Engineer: A helix of the target presents a lysine that the starting antibody meets with a pair of aspartates. The target is an HMA domain-containing protein from Pentapetalae, possibly just one domain of it.

Target sequence: MANVVELKVGLHCDECIKKILRAIKKIEDIETYDIDKQLSKVTVTGNVTTEEVIKVIHKVGKQASNWGQQEPSADNCYSYSV

Starting Fv: VH: QVQLTESGPGLVAPSQSLSITCTVSGFSLAISLMHWVRQPPGKGLEWLVVIDFDGDTAYNSALKSRLSISKDNSKSQVFLKMNSLQTDDTAMYYCARGHPMDYWGQGTTLTVSS VL: DIELTQSPATLSVTPGDSVSLSCRASQSVGILLHWYQQKSHESPRLLIKYASMRESGIPSRFSGSGSGTDFTLSINSVETEDFGMYFCQQAKGFPYTFGGGTKLEIK

Backbone model:
């Protein structure tokens, strides 16, 4: 069963976004993924559920919610080398 | 605004190499997935290669021995190199962004002729 | 490679007609099938993503349906600006492939 999972995620800097993308890329049964920083949108396709993808994003320290009228909490992108 | 602009040599002799550059603006290349797609005159579209945010690549296997993709995130540029050009490599070459390909450049024409 | 077969090759219509364009895949692509429009001397433009989802800014007269191997792009009440080429593209497996296209032309 293929699903399109669309999420709203606070996307503030490239390093935080890369952490999210690497975590998504590791999900078994993923087919494609895409990110739109301007829309704060993450799209994932595959044999995955919205809950699974949200959990993966939470594990890297970011909040996510279903795409639509719901707005995620503001998150900060962290740099460890400043 | 998102923009993609291809630039290349235009005319190249057979057996030579091609280098085409896609310059992007309005988004960060460092978090994006980028494709090269070509279209011979009067014909359909042929996908060539993709590079993801992390630099991992996948090539059209029919052309893999002759193709190379790379990018420079700091310059917002994606590069396509193709060796051993033949006349049937004559085409419009496009760069495109994402899954699906939601933004395309206007293309650059390559003519391979002696 | 996953082969996409589009039919008909050419579709001649009068503005106001409603039409359907077919795309068939040689093996299942699930919903990873996208539709693009290409007008003369222009780059492709994304119309429909994931078989049925209209891209932002695309008029509501465009719709997509199907899953697996059989897909349809529908245009309800064709307008003069709609004439051109339509391509389907699969993103299920490498190499990504495009169909041969359907030319929508004025009768």
């Amino acid at each position: 069963m293929a699903n399109v999972v669309e999420l709203k995620v606070g996307l503030h800097c490239d390093e935080c976004i890369k952490k999210i993308l690497r975590a998504i890329k590791k999900i078994e049964d993923i087919e494609t993924y895409d990110i739109d920083k301007q829309l704060s949108k993450v799209t994932v396709t595959g044999n995955v559920t919205t809950e699974e993808v949200i959990k993966v994003i939470h594990k890297v320290g970011k909040q996510a919610s279903n795409w639509g009228q719901q707005e995620p909490s503001a998150d900060n992108c962290y740099s460890y080398s400043v | 605004q998102v923009q993609l602009t291809e630039s290349g040599p235009g005319l190249v002799a057979p057996s030579q190499s091609l280098s085409i550059t896609c310059t992007v603006s309005g988004f960060s290349l460092a978090i994006s997935l980028m494709h090269w797609v070509r279209q011979p005159p009067g014909k359909g579209l042929e996908w060539l290669v993709v590079i993801d945010f992390d630099g991992d690549t996948a090539y059209n296997s029919a052309l893999k021995s002759r193709l190379s993709i790379s990018k420079d995130n700091s310059k917002s540029q994606v590069f396509l190199k193709m060796n051993s050009l033949q006349t049937d490599d004559t085409a419009m070459y496009y760069c495109a962004r994402g899954h699906p390909m939601d933004y395309w450049g206007q293309g650059t024409t390559l003519t391979v002729s002696s | 490679d996953i082969e996409l077969t589009q039919s008909p090759a050419t579709l001649s219509v009068t503005p106001g007609d409603s039409v359907s364009l077919s795309c068939r895949a040689s093996q299942s692509v699930g919903i990873l099938l996208h539709w693009y429009q290409q007008k003369s001397h222009e780059s492709p433009r994304l119309l429909i993503k994931y078989a049925s989802m209209r891209e932002s800014g695309i008029p509501s007269r465009f719709s997509g349906s199907g899953s697996g191997t059989d897909f349809t792009l529908s245009i309800n009440s064709v307008e003069t600006e709609d004439f051109g080429m339509y391509f389907c593209q699969q993103a299920k497996g490498f190499p990504y492939t495009f169909g041969g296209g359907t030319k929508l032309e004025i009768k």

Analyst: That lysine is K25. Antibody residues here are marked VH or VL, unmarked ones are the target's, and numbering runs sequentially along each chain. Every structure and outcome is a computed view of the interface, with nothing measured in a lab.

Engineer: The first trial is VH D52E, in CDR-H2. What does the aspartate do?

Analyst: It forms a salt bridge with K25 and a hydrogen bond to Y33. With glutamate, predicted affinity rises. Both bonds remain, VH D54 also pairs with K25, and VH L33 meets Y33, although VH F53 loses K25. The longer acid may let its neighbors settle better. This becomes the parent sequence, the best so far, on which further trials build.

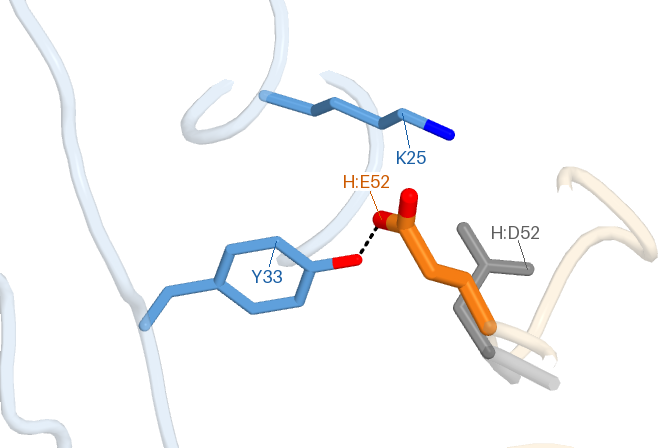
VH D52E beside K25 and Y33, with the old side chain gray, the new one orange and target residues blue. These views use one predicted model apiece and draw its polar contacts as dashes; some don't hold up in repeat predictions, and the text doesn't count them.

Engineer: What about VH S28N, F53L and D54Y with VL A91S?

Analyst: VH S28 hydrogen-bonds to D14, VH F53 rests against L21, R22 and Y33, VH D54 pairs with K25, and VL A91 grazes T32. The set is strongly disfavored by the calculation. No reliable binding arrangement emerges, perhaps because an aromatic ring and a charge partner both leave the helix.

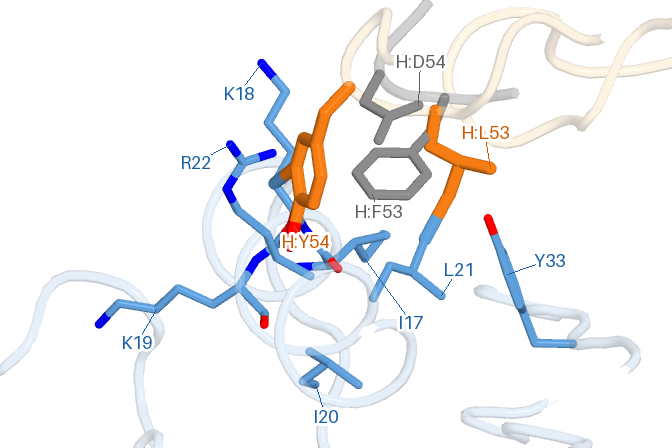
VH F53L and D54Y near K18, L21, R22 and Y33.

Engineer: And VL Y50H with K92R?

Analyst: VL Y50 covers V4, T43 and T45 on the target's strands, while VL K92 pairs with E31. These substitutions are expected to hurt. Arginine keeps the salt bridge, but histidine misses T43, VL I31 leaves V4, and VH H99 loses its backbone hydrogen bond with D34. The smaller ring is the likelier cause.

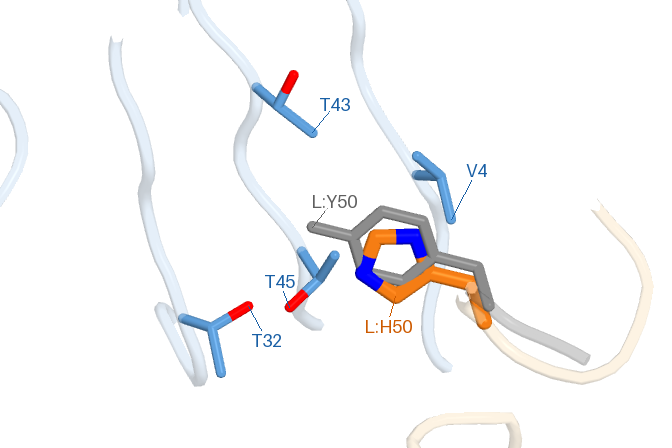
VL Y50H with V4, T32, T43 and T45.

Engineer: How do VH S32Y and H99N fare?

Analyst: VH S32 has no lasting contact; VH H99 lies against T32 and makes that backbone bond with D34. The pair is favored by the calculation and joins the parent sequence. Tyrosine reaches I35 and hydrogen-bonds to the K37 backbone, while asparagine keeps the D34 bond. VH I31 also gains I35, and VH F53 regains K25. Filling unused space plausibly helps, though neither substitution is tested alone.

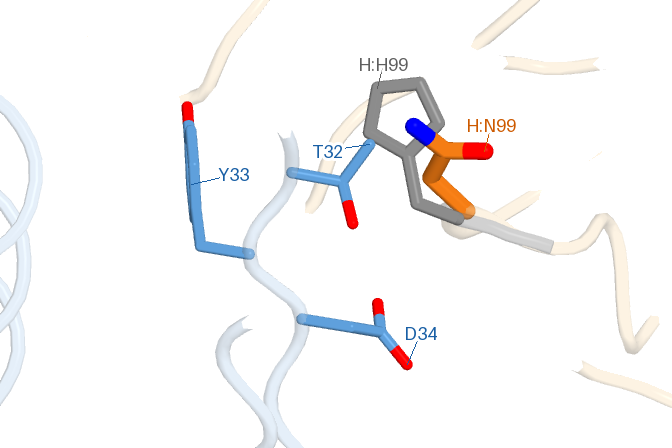
VH H99N beside T32, Y33 and D34.

Engineer: Next come VL M53R and G93A.

Analyst: The methionine only brushes V4 and E6, and the glycine holds nothing. This is predicted to be harmless, with no real gain. Arginine lies against V4 and forms a salt bridge with E6; alanine stays idle. Water may compete for that charge pair. The parent sequence stands.

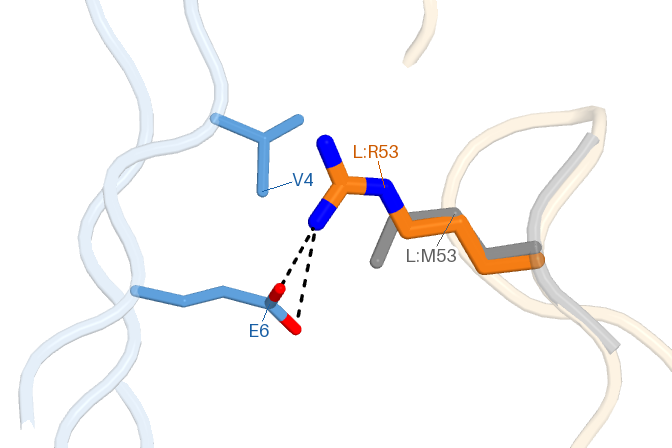
VL M53R facing V4 and E6.

Engineer: What of VH Y32P, F53W and G98I plus VL L32N?

Analyst: VH Y32 holds I35 and K37, and VH F53 spans K18, L21, R22, K25 and Y33. VH G98 skims D34, and VL L32 contacts E31, T32 and T45. Predicted affinity falls sharply. The complex cannot be placed with confidence, so lost contacts, crowding and loop distortion by proline all remain possible causes.

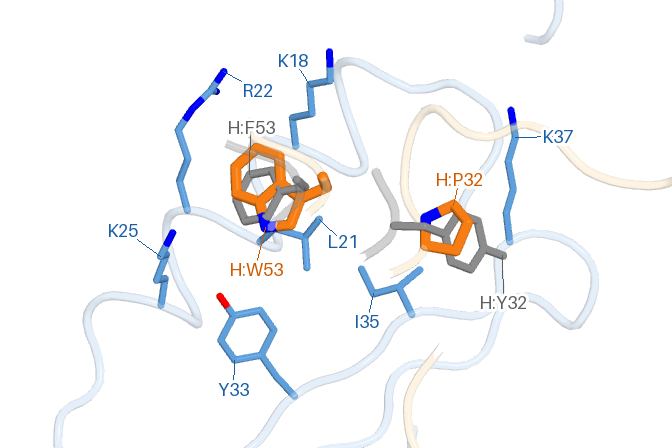
VH F53W and Y32P with L21, K25, Y33, I35 and K37.

Engineer: Suppose we take VH Y32L, L33V and D54W with VL M53W.

Analyst: Those positions engage, in order, I35 and K37, Y33, K25, and faintly V4 and E6. The combination is predicted to be very harmful. Its placement is uncertain, but leucine cannot supply tyrosine's hydroxyl, nor tryptophan the charge that suits K25.

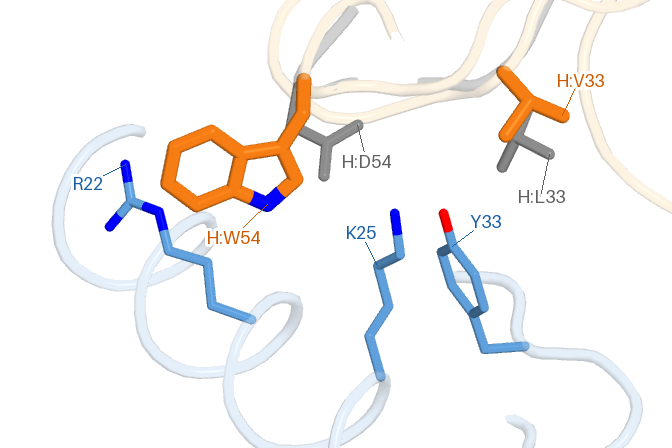
VH D54W and L33V, laid onto the parent sequence's pose, near R22, K25 and Y33.

Engineer: And VL S52T alone?

Analyst: The serine makes no steady contact. Predicted affinity is essentially unchanged. Threonine makes none either, which probably explains why, and it is not carried forward.

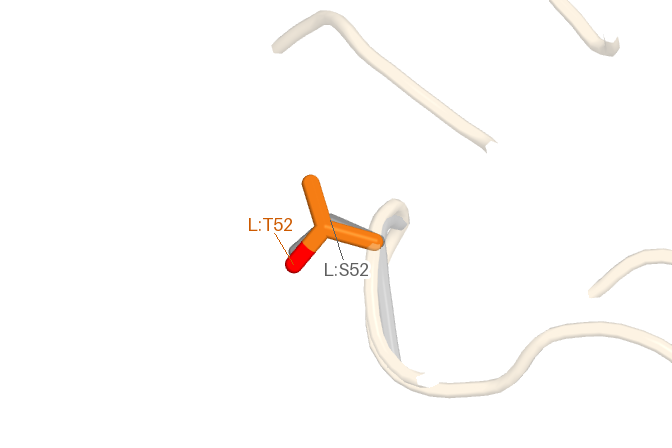
VL S52T, with no target residue close enough to draw.

Engineer: What happens with VH A30F, Y32N and E52T and VL Y50A?

Analyst: VH A30 just reaches D14 and K18. VH Y32 holds I35 and K37, VH E52 bonds to K25 and Y33, and VL Y50 covers the strands. The set is expected to hurt badly. No dependable complex is modelled, plausibly because both chains surrender established contacts at once.

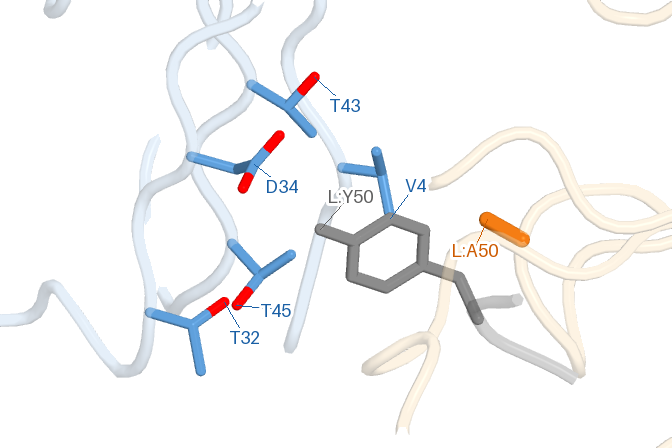
VL Y50A with V4, T43 and T45.

Engineer: How about VH I31L and E52M?

Analyst: The isoleucine nestles against D14, I17 and I35; the glutamate bonds to K25 and Y33. Here predicted affinity falls steeply. The docking is unresolved. Methionine cannot form the salt bridge, which I suspect matters most, though leucine's different branching could contribute.

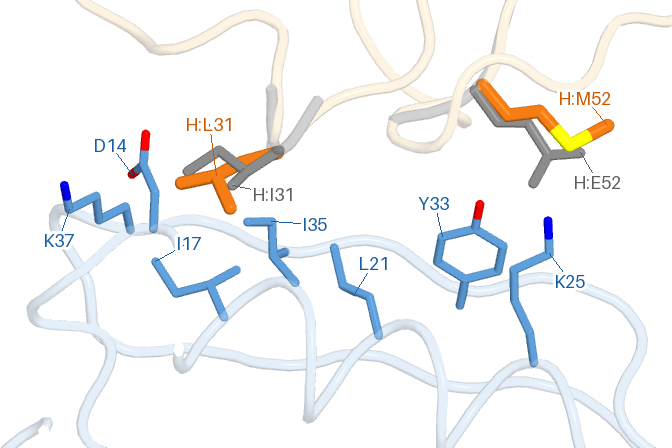
VH I31L and E52M, laid onto the parent sequence's pose, near D14, I17, K25, Y33 and I35.

Engineer: Now VL S52T, M53R, E55D and A91S.

Analyst: VL S52 and E55 have no stable contacts, VL M53 brushes V4 and E6, and VL A91 grazes T32. Together these are predicted to be harmless but no improvement, so none is kept. Arginine engages V4 and E6, while the other conservative swaps stay peripheral.

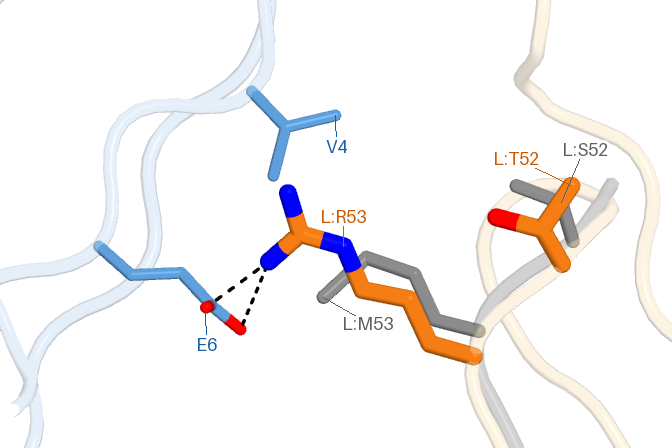
VL M53R and S52T near V4 and E6.

Engineer: What does VL M53R do by itself?

Analyst: Against methionine's faint contact with V4 and E6, it is expected neither to help nor to hurt. The V4 contact and E6 salt bridge appear again, so an added bond need not improve a design. The parent sequence stays.

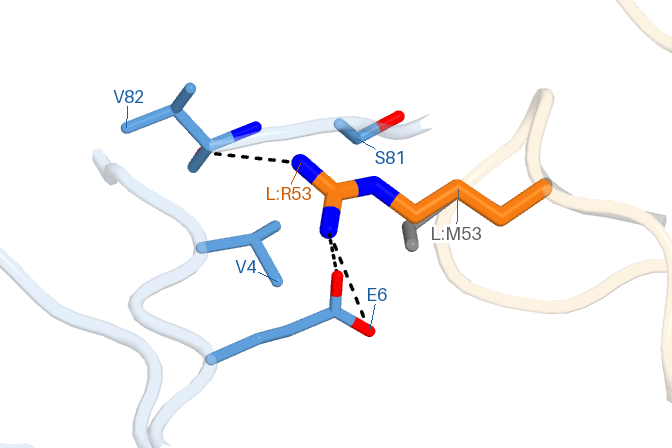
VL M53R with V4, E6, S81 and V82.

Engineer: Consider VH S28R, Y32R and N99A with VL L32V.

Analyst: VH S28 bonds to D14, VH Y32 holds I35 and K37, VH N99 has the D34 backbone bond, and VL L32 contacts E31, T32 and T45. This trial is heavily disfavored by the calculation. VH R28 pairs with D14, and VH R32 pairs with D34 while holding I35. However, the K37 and D34 backbone bonds disappear, and valine scarcely reaches the strands. New salt bridges apparently cannot replace a close fit.

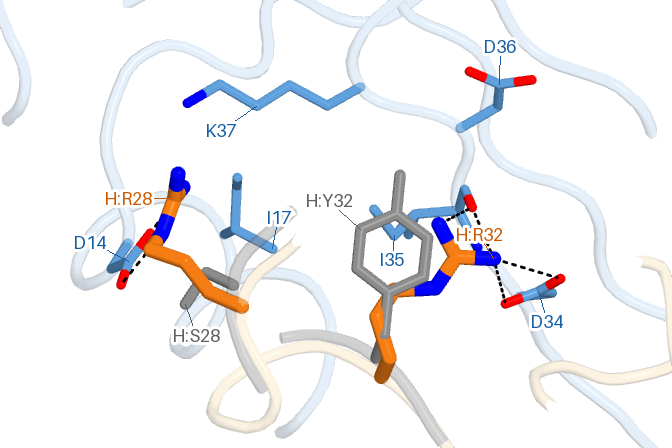
VH Y32R and S28R near D14, D34, I35 and K37.

Engineer: And VH L33M, M34I and D102A with VL M53R?

Analyst: VH L33 leans on Y33, VH M34 and D102 have no steady contacts, and VL M53 brushes V4 and E6. The set is predicted to be helpful and becomes the parent sequence. VH M33 keeps Y33, VH I34 and A102 stay off the target, and arginine engages V4 and E6. Since arginine alone is neutral, the VH substitutions probably contribute, but the contacts do not show how.

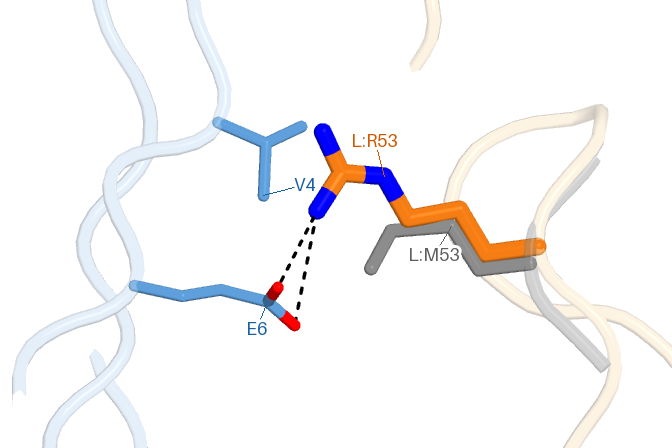
VL M53R beside V4 and E6.

Engineer: What about VH S28T and E52D with VL Y50T and Y96F?

Analyst: VH S28 bonds to D14, VH E52 to K25 and Y33. VL Y50 covers V4, T43 and T45, and VL Y96 skims T32. These are expected to hurt greatly. VH T28 touches D14 without the hydrogen bond, VL T50 keeps only V4, and VL F96 loses contact. Aspartate retains its bonds and VH I31 gains K18, but VH M33 and F53 leave Y33, and the latter also leaves K25. Shorter side chains seem to loosen both patches.

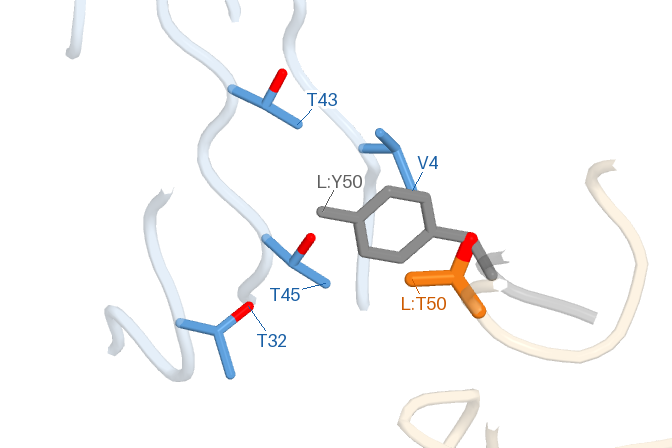
VL Y50T with V4, T32, T43 and T45.

Engineer: Then VH S28N, M33L and N99Y with VL R53I?

Analyst: VH S28 and N99 bond to D14 and D34, VH M33 rests on Y33, and VL R53 engages V4 and E6. Predicted affinity falls. Both hydrogen bonds survive, VH Y99 adds T32 and Y33, and VH I31 gains K18. Yet VH L33 hardly reaches Y33, VL I53 merely grazes E6, and VL L32 loses T32. The bulky tyrosine may displace its neighbors.

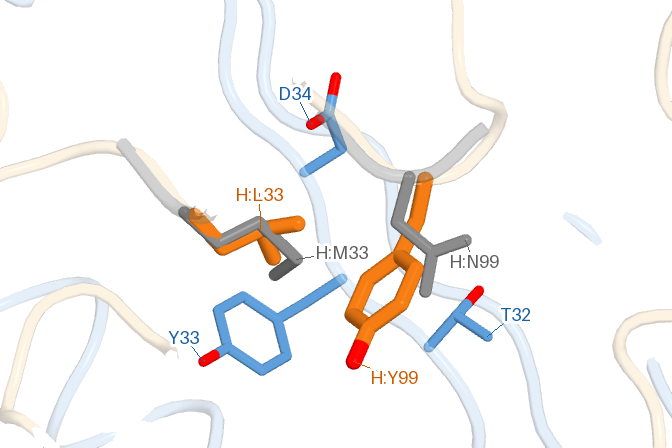
VH N99Y and M33L near T32, Y33 and D34.

Engineer: And VL L32K with Y50V?

Analyst: The leucine contacts E31, T32 and T45; the tyrosine, V4, T43 and T45. The pair is predicted to be severely harmful. Lysine pairs with E31 and valine keeps V4, but both abandon the threonines, and VH F53 loses K18 and K25. Uncovering the strands may shift the whole Fv.

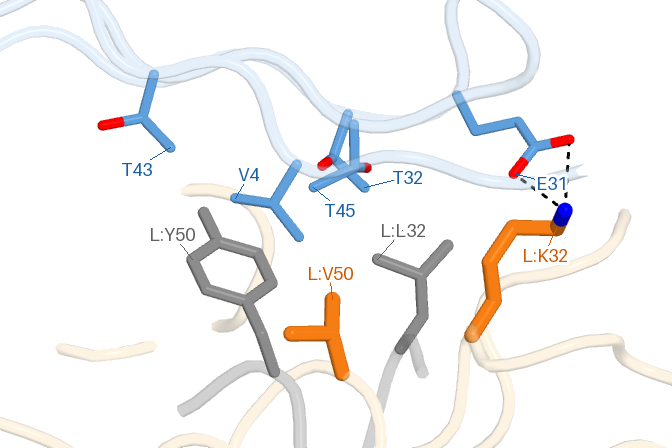
VL L32K and Y50V with V4, E31, T32, T43 and T45.

Engineer: Which design is best overall?

Analyst: The one carrying VH D52E, S32Y, H99N, L33M, M34I and D102A with VL M53R. It is strongly favored by the calculation over the start, and its interface is confidently predicted.

Final Fv: VH: QVQLTESGPGLVAPSQSLSITCTVSGFSLAIYMIHWVRQPPGKGLEWLVVIEFDGDTAYNSALKSRLSISKDNSKSQVFLKMNSLQTDDTAMYYCARGNPMAYWGQGTTLTVSS VL: DIELTQSPATLSVTPGDSVSLSCRASQSVGILLHWYQQKSHESPRLLIKYASRRESGIPSRFSGSGSGTDFTLSINSVETEDFGMYFCQQAKGFPYTFGGGTKLEIK

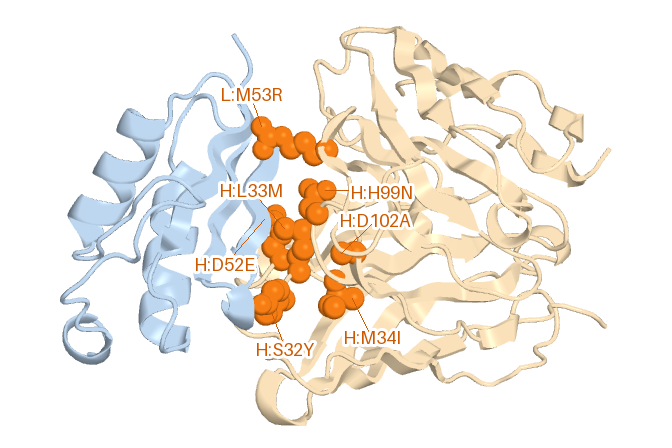
The final complex, with the target pale blue, the antibody pale orange and side chains that differ from the start as orange spheres.

Engineer: So what does this target want?

Analyst: The predictions favor acids around K25 at VH 52, 54 and 56, with glutamate at VH 52, and VH F53 along the helix. They favor VH I31 and Y32 against I35, VH M33 against Y33, and small polar VH S28 and N99 bonding to D14 and D34. On the strands, they favor aromatic VL Y50 and hydrophobic VL L32 over the threonines, with a positive charge at VL 92 for E31; arginine at VL 53 adds little alone. Much of this comes from combined substitutions, but the predictions argue against stripping acids from K25, shrinking either contacting tyrosine, or trading snug contacts for new salt bridges.